The target was the Cupin 2 conserved barrel domain protein from bacteria.

Target sequence: MTSTVSIPPFPAAVGVTHLLVYDTLAPDGLVGGSPHVHFLCSEMYMVIGGHGAVQTLSAAGFCETPLEPGQVVWFTPGVIHRLINHGKLEIQIVMQNAGLPESGDFVLTFPESILTDDQAYFDAASLSPRGAVYTSTERAAYRRRDLAVQGFVELRQRYETEGLAALERFYAQAVRLVQPKLDAWRTVWERGPLAAAQATGRHLAALAEGDVSFLCQGNVHTLPAPAPPRRLGMCGTLGVYLPEGARRNES

Starting minibinder sequence: RRFRNAVEALGYFARVDDEIYELFEEARDVFREVFNRARNREELRQLARAAQQFIRDFLRGVDDSGNPAPAAKAEIRRFIRLMRRLLRAQ

This is the structural model for those sequences.
């Protein structure tokens, strides 16, 4: 007998987020989001509207992949990425390891002088900068994006002359910023994605013995569209699907 | 060459002349309106080309000027006027 009944995670404990990509001009002449990287999470774009591209920088070099409705694009940890909005770009994001991106599994591509100074990094990444009179969260998000674009352009230029060494230096600088979070990330991962994978292992063992009792616990859950207000993310405004708010079908 | 690219130039000016960054914010706002009112992909492509041309003109104007801050402001204001003209045409 299970001692608790809780709302299950999404399949494979992924995160799901509705993204409207930023529609403001950045200082490189492009419209879109903030360049950044995740250390532990693959990310998938399911393009549901509009037009755009994703720029990536990885050991395979710089690439720009067009995004059109119906396309699916995904990339693995370490791929630096930036969404470009060519018109009303709208994406359903599926993230590996729900909870880790929300707990800070990302680093923005700020200039090297900021990446190597922890206080400067977190001040620059904050939408409520230390000592600043905050007048608009939206403008703060664009200033943060613009700074990440500056660093991304500089990193791409260094990559052209130094190759992989430039990228490896960026990773070394960036990992320092998240190392203090690793214990917390392990707990989130153990309680979510790992637990979900382990449940399949237990179900395989149960089936091998003809124990089908877990099948009687099958249920249907529904979740409404994300409620306003939308959050300001790195790449646009976010409507986040939170399984904790799901409703069980009780009939 | 004063700056390798426009991103570097705007970063510099944001630190030394608040009016330049405020002008860029205004340009951003009016561009956003034109961008969201575009009716088809060709209009969006033309707008993208105009934005890229603005960045090139901005950098060239700053590089050619003996007084780069006024040159930066002039280029941003010219872009704002273009965007406002496009809004009136829509």

All structures and binding outcomes were predicted from models of the target–binder complex, not measured.

Trial 1 introduced R28Q+L44F into the binder. R28, on helix 2, had packed against target T24 and Y142, hydrogen-bonded to the L25 backbone and formed a salt bridge with D146, close to the like-charged R145. L44, on helix 3, had rested on target G87. Computed binding went up, and the variant became the parent sequence. Q28 hydrogen-bonded to the L25 backbone, R139 and D146, while F44 spread across target H86, G87 and K88. Reduced repulsion or broader packing may have helped, but the two were not separated.

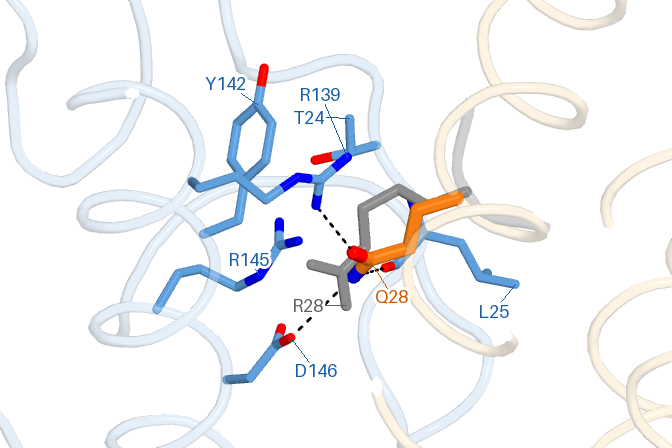
R28Q near target L25, R139, R145 and D146, with the old side chain gray, the new one orange and target residues blue. In every panel, a dashed line is a polar contact in that particular model; the discussion ignores those that don't recur across predictions.

Trial 2 made N5S+A6S+V7A around the start of helix 1. N5 had grazed target V153 and Q157, A6 had grazed P27, and V7 had packed against P27 and Q150. This was a better predicted binder and became the parent sequence. S5 stayed peripheral, S6 hydrogen-bonded to the P27 backbone, and A7 kept valine's packing partners. Binder R4 also gained a backbone hydrogen bond to target Q157, so the segment may have settled more snugly.

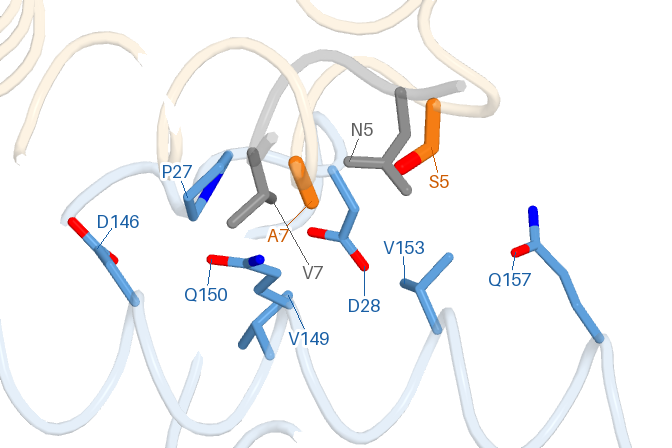
V7A and N5S near target P27, Q150, V153 and Q157.

Trial 3 tested Y21D+F35H+F54M. On helix 2, Y21 had packed against target R143 and hydrogen-bonded to D146, and F35 had lain on D23, V31, N85 and G87. F54, on helix 3, had only brushed target L25. By the model, the variant was far less likely to bind, and it was discarded. D21 formed a salt bridge with R143, but H35 made only faint contact and M54 remained marginal. Lost aromatic packing at 21, 35 or both was the likely cost.

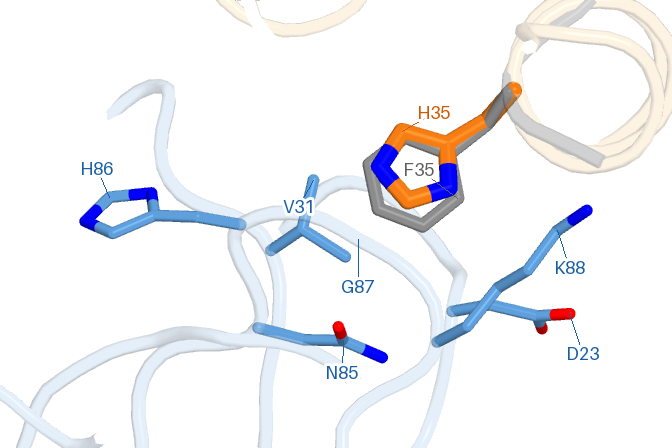
F35H near target D23, V31, N85 and G87.

Trial 4 combined A7H+R32G+R41Q. A7 had touched target P27 and Q150. R32, on helix 2, had packed on target D23 and T24, formed salt bridges with D23 and E138, and hydrogen-bonded to Y142. R41, on helix 3, had lain against target H51 and paired with E68. Computed binding fell sharply, so the parent sequence stayed. H7 touched P27 and V153, Q41 kept only H51, and G32 lost almost every contact. Glycine, which also tends to destabilize helices, was a plausible cause.

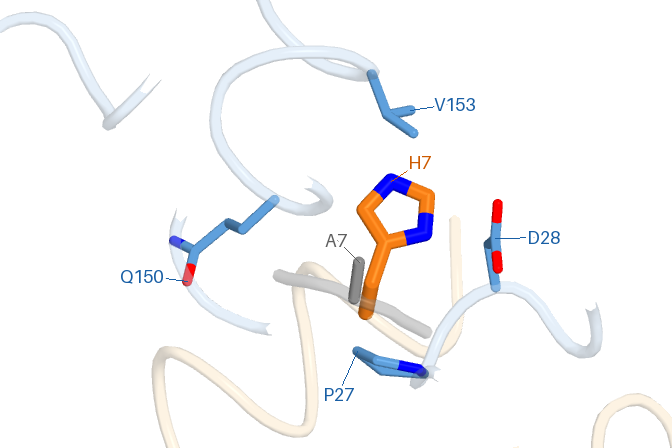
A7H near target P27, Q150 and V153.

Trial 5 placed E8Q+G11V on helix 1, where both old residues had skimmed target Q150, and E8 also E154. Computed binding was about the same, and neither mutation was kept. Q8 packed on Q150 and V11 on target D146 and Q150, but binder Y21, E25 and Q28 lost polar contacts, perhaps offsetting the gain.

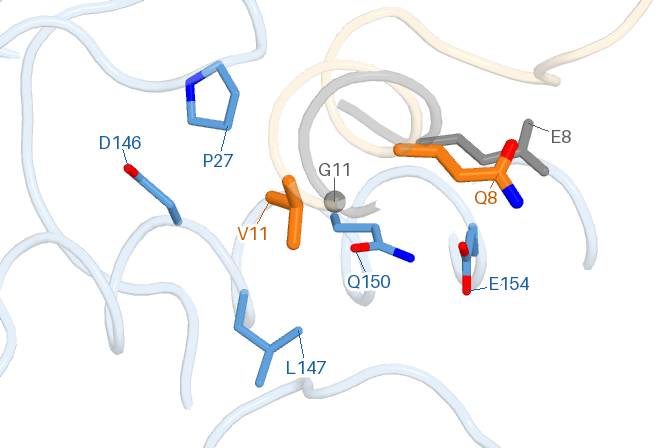
G11V and E8Q near target D146, Q150 and E154.

Trial 6 examined R32Q+R41A+F79Y. The arginines had supplied salt bridges to target D23, E138 and E68, and F79, on helix 4, had packed on target L25. The variant was a comparable predicted binder and was not adopted. Q32 packed on target D23 and T24 and hydrogen-bonded to D23 and Y142, Y79 kept L25, and A41 lost steady contact. These salt bridges thus appeared dispensable, at least while position 32 kept packing and hydrogen bonding.

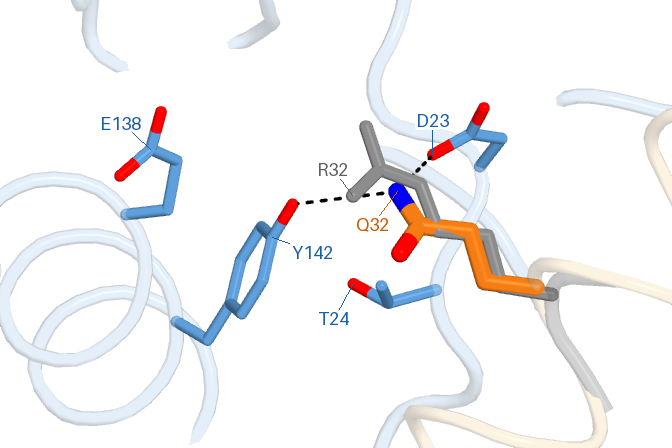
R32Q near target D23, T24, E138 and Y142.

Trial 7 introduced S5L+A7T+F35Q. S5 had lain at the edge of target V153 and Q157, A7 on P27 and Q150, and F35 on the loop residues around V31 and G87. The model made binding much less likely, and the variant was dropped. No reliable pose emerged, so contacts could not explain the result, although F35 had again been replaced by a polar residue.

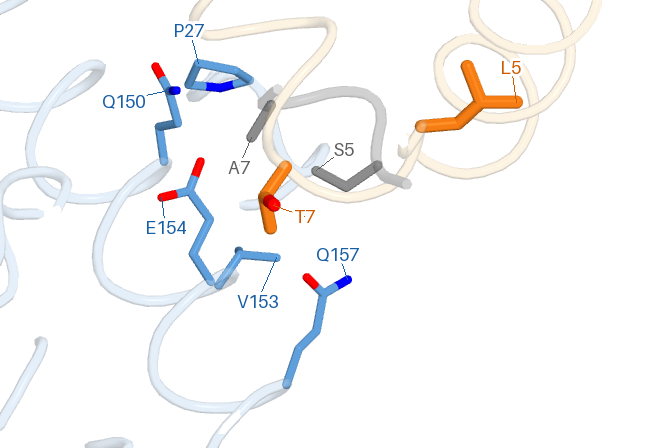
A7T and S5L, overlaid on the parent pose, near target P27, Q150, V153 and Q157.

Trial 8 made F24Y+Q28R+N36H on helix 2. F24 had packed on target P27, Q28 had hydrogen-bonded to L25, R139 and D146, and N36 to D23 and the K88 backbone. Computed binding hardly moved, leaving the parent sequence in place. Y24 made only light contacts, R28 regained its D146 salt bridge, and H36 still bonded to D23. The tolerance of arginine cautioned against crediting the gain in trial 1 to Q28 alone.

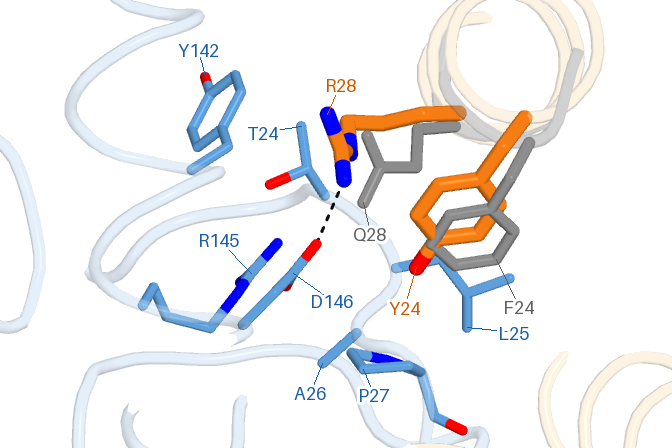
Q28R and F24Y near target P27, Y142, R145 and D146.

Trial 9 tested G11V+A14S on helix 1. G11 had grazed target Q150, and A14 had no stable partner. By the model, the variant was about as likely to bind, and it was set aside. S14 stayed out of contact. As in trial 5, V11 packed on target D146 and Q150 while binder Y21 lost its bond to D146, suggesting an even trade.

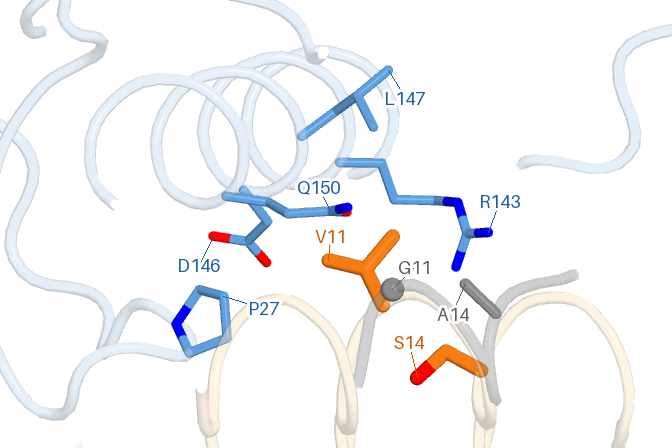
G11V and A14S near target D146 and Q150.

Trial 10 combined G11A+Y21E+R60E. G11 had been marginal, Y21 had engaged target R143 and D146, and R60, on helix 3, had no lasting contact. The result was a much poorer predicted binder and was rejected. A11 and E60 made no steady contacts, while E21 formed salt bridges with target R139 and R143. Binder R4, S6 and A7 all lost contacts, suggesting that the new charge pairs came with a looser fit along helix 1.

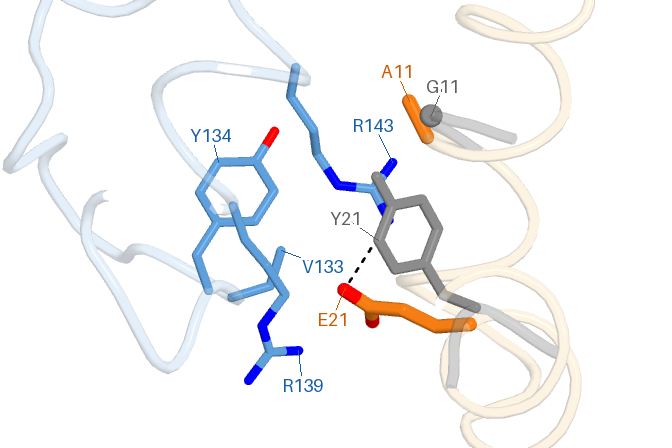
Y21E and G11A near target R139 and R143, with the old binder overlaid on the new pose.

Trial 11 examined S6A+A7V+Y21E. S6 had bonded to the target P27 backbone, A7 had packed on P27 and Q150, and Y21 on R143. Computed binding went down, and the parent sequence was retained. A6 lost the hydrogen bond, V7 added target V153, and E21 paired with R143. Either the partial reversal of trial 2 or the missing tyrosine could have been responsible.

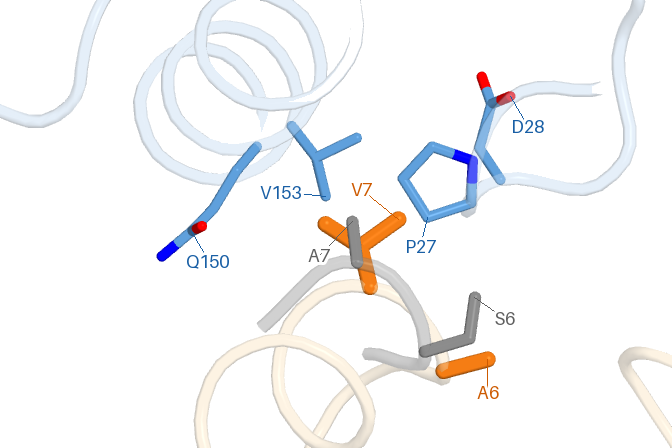
A7V and S6A near target P27, Q150 and V153.

Trial 12 introduced F35H+R41V. F35 had covered target D23, V31, N85 and G87, and R41 had contacted H51 and E68. The variant was far less likely to bind, by the model, and was discarded. Its pose was too uncertain to assign contacts. Because alanine had been tolerated at 41, loss of F35 was the likelier cause.

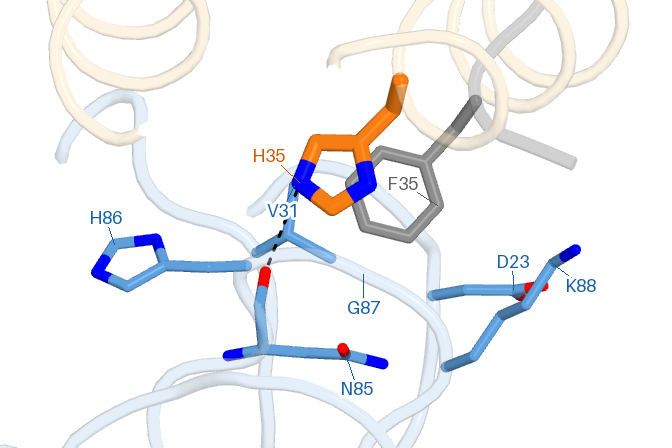
F35H near target D23, V31, N85 and G87.

Trial 13 made Q28L+F31L+R32H in the middle of helix 2. Q28 and R32 had provided polar links to target residues including D146 and D23, and F31 had packed on target L25 and V31. Computed binding dropped steeply, and the parent sequence stood. The model gave no dependable pose, so the loss could not be traced to any one mutation.

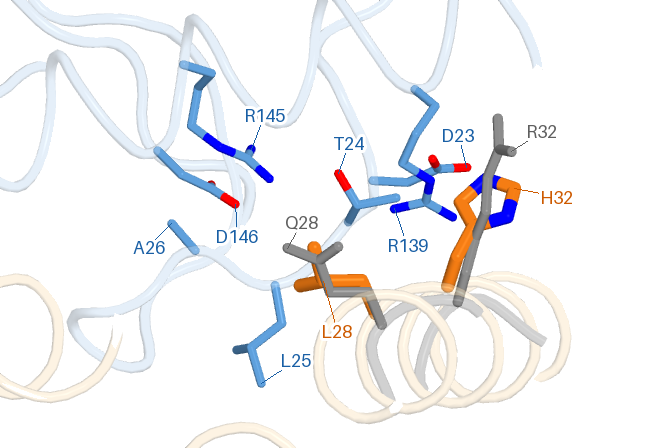
R32H and Q28L, overlaid on the parent pose, near target D23, L25, R139 and D146.

Trial 14 tested E22S+R41Y+F44E. E22, on helix 2, had brushed target R143, R41 had met H51 and E68, and F44 had covered H86, G87 and K88. This was a similar predicted binder and was not carried forward. S22 lost contact, Y41 packed on H51, and E44 hydrogen-bonded to it. Binder F35 picked up target H86, perhaps compensating for the ring removed at 44.

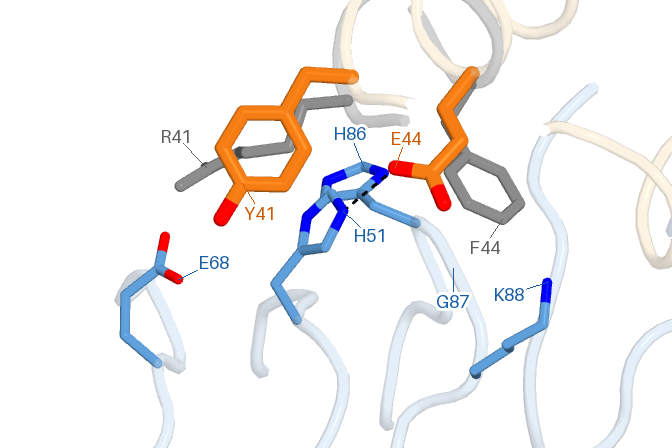
F44E and R41Y near target H51, E68, H86 and K88.

Trial 15 placed R45D+I55A on helix 3. R45 had no steady partner, and I55 had packed on target D28 and G29. Computed binding was essentially unchanged, and the parent sequence stayed. D45 made no steady contact either, and A55 kept only D28. Binder F24 gained packing on target L25 and A26, possibly balancing hydrogen bonds lost by binder Q28 and Q52.

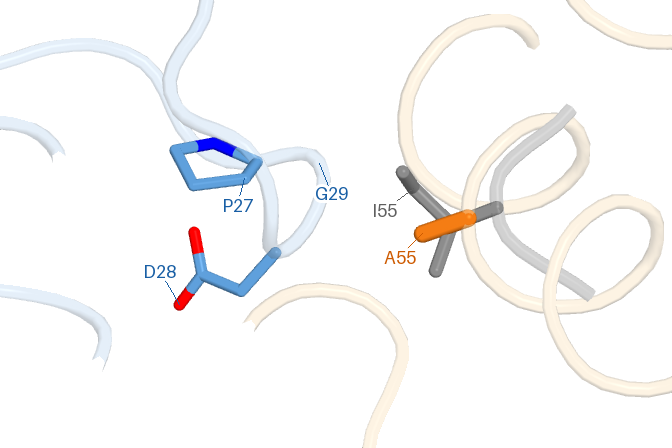
I55A near target P27, D28 and G29.

Trial 16 combined S6N+F31A. S6 had bonded to the target P27 backbone, and F31 had packed on target L25 and V31. The model rated the variant less likely to bind, and it was dropped. N6 preserved the hydrogen bond, whereas A31 no longer held contact with the target, pointing to lost hydrophobic packing as the probable cause.

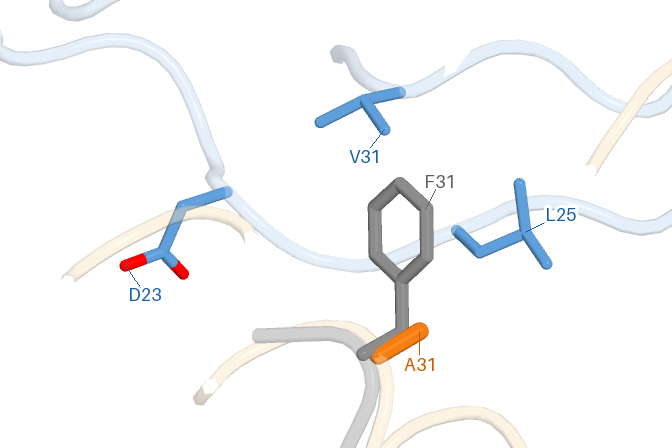
F31A near target D23, L25 and V31.

The best design was the parent sequence from trial 2, carrying N5S+A6S+V7A+R28Q+L44F. It was a far better predicted binder than the start, with a confidently modeled interface.

Final sequence: RRFRSSAEALGYFARVDDEIYELFEEAQDVFREVFNRARNREEFRQLARAAQQFIRDFLRGVDDSGNPAPAAKAEIRRFIRLMRRLLRAQ

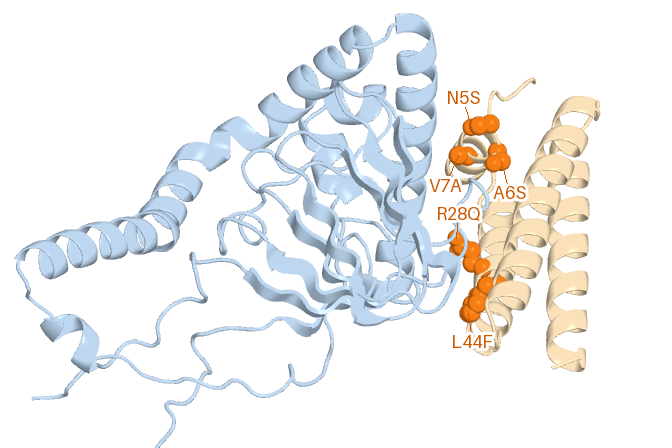
The final complex, with the target pale blue, the binder pale orange and side chains that differ from the start as orange spheres.

The predictions favored a binder that surrounds the target's D23–V31 loop and reaches the adjacent helix, with binder helix 2 carrying much of the interface. Since every trial combined mutations, preferences at single positions remain inferences. Phenylalanine was favored at binder 35, against target V31, N85 and G87, and at 31, against L25 and V31. Tyrosine was favored at 21, beside target R143 and D146. Binder 28 and 32 suited long polar side chains, glutamine or arginine, that can reach target D146 and D23. Near target P27, the model favored a hydrogen-bond donor at binder 6 and a small residue at 7. Binder 11, 41, 44 and 55 tolerated quite different side chains without a computed gain. Changes to avoid, by these predictions, were polar residues at 35, acidic residues at 21 despite their salt bridges, smaller residues at 31, and glycine or histidine at 32.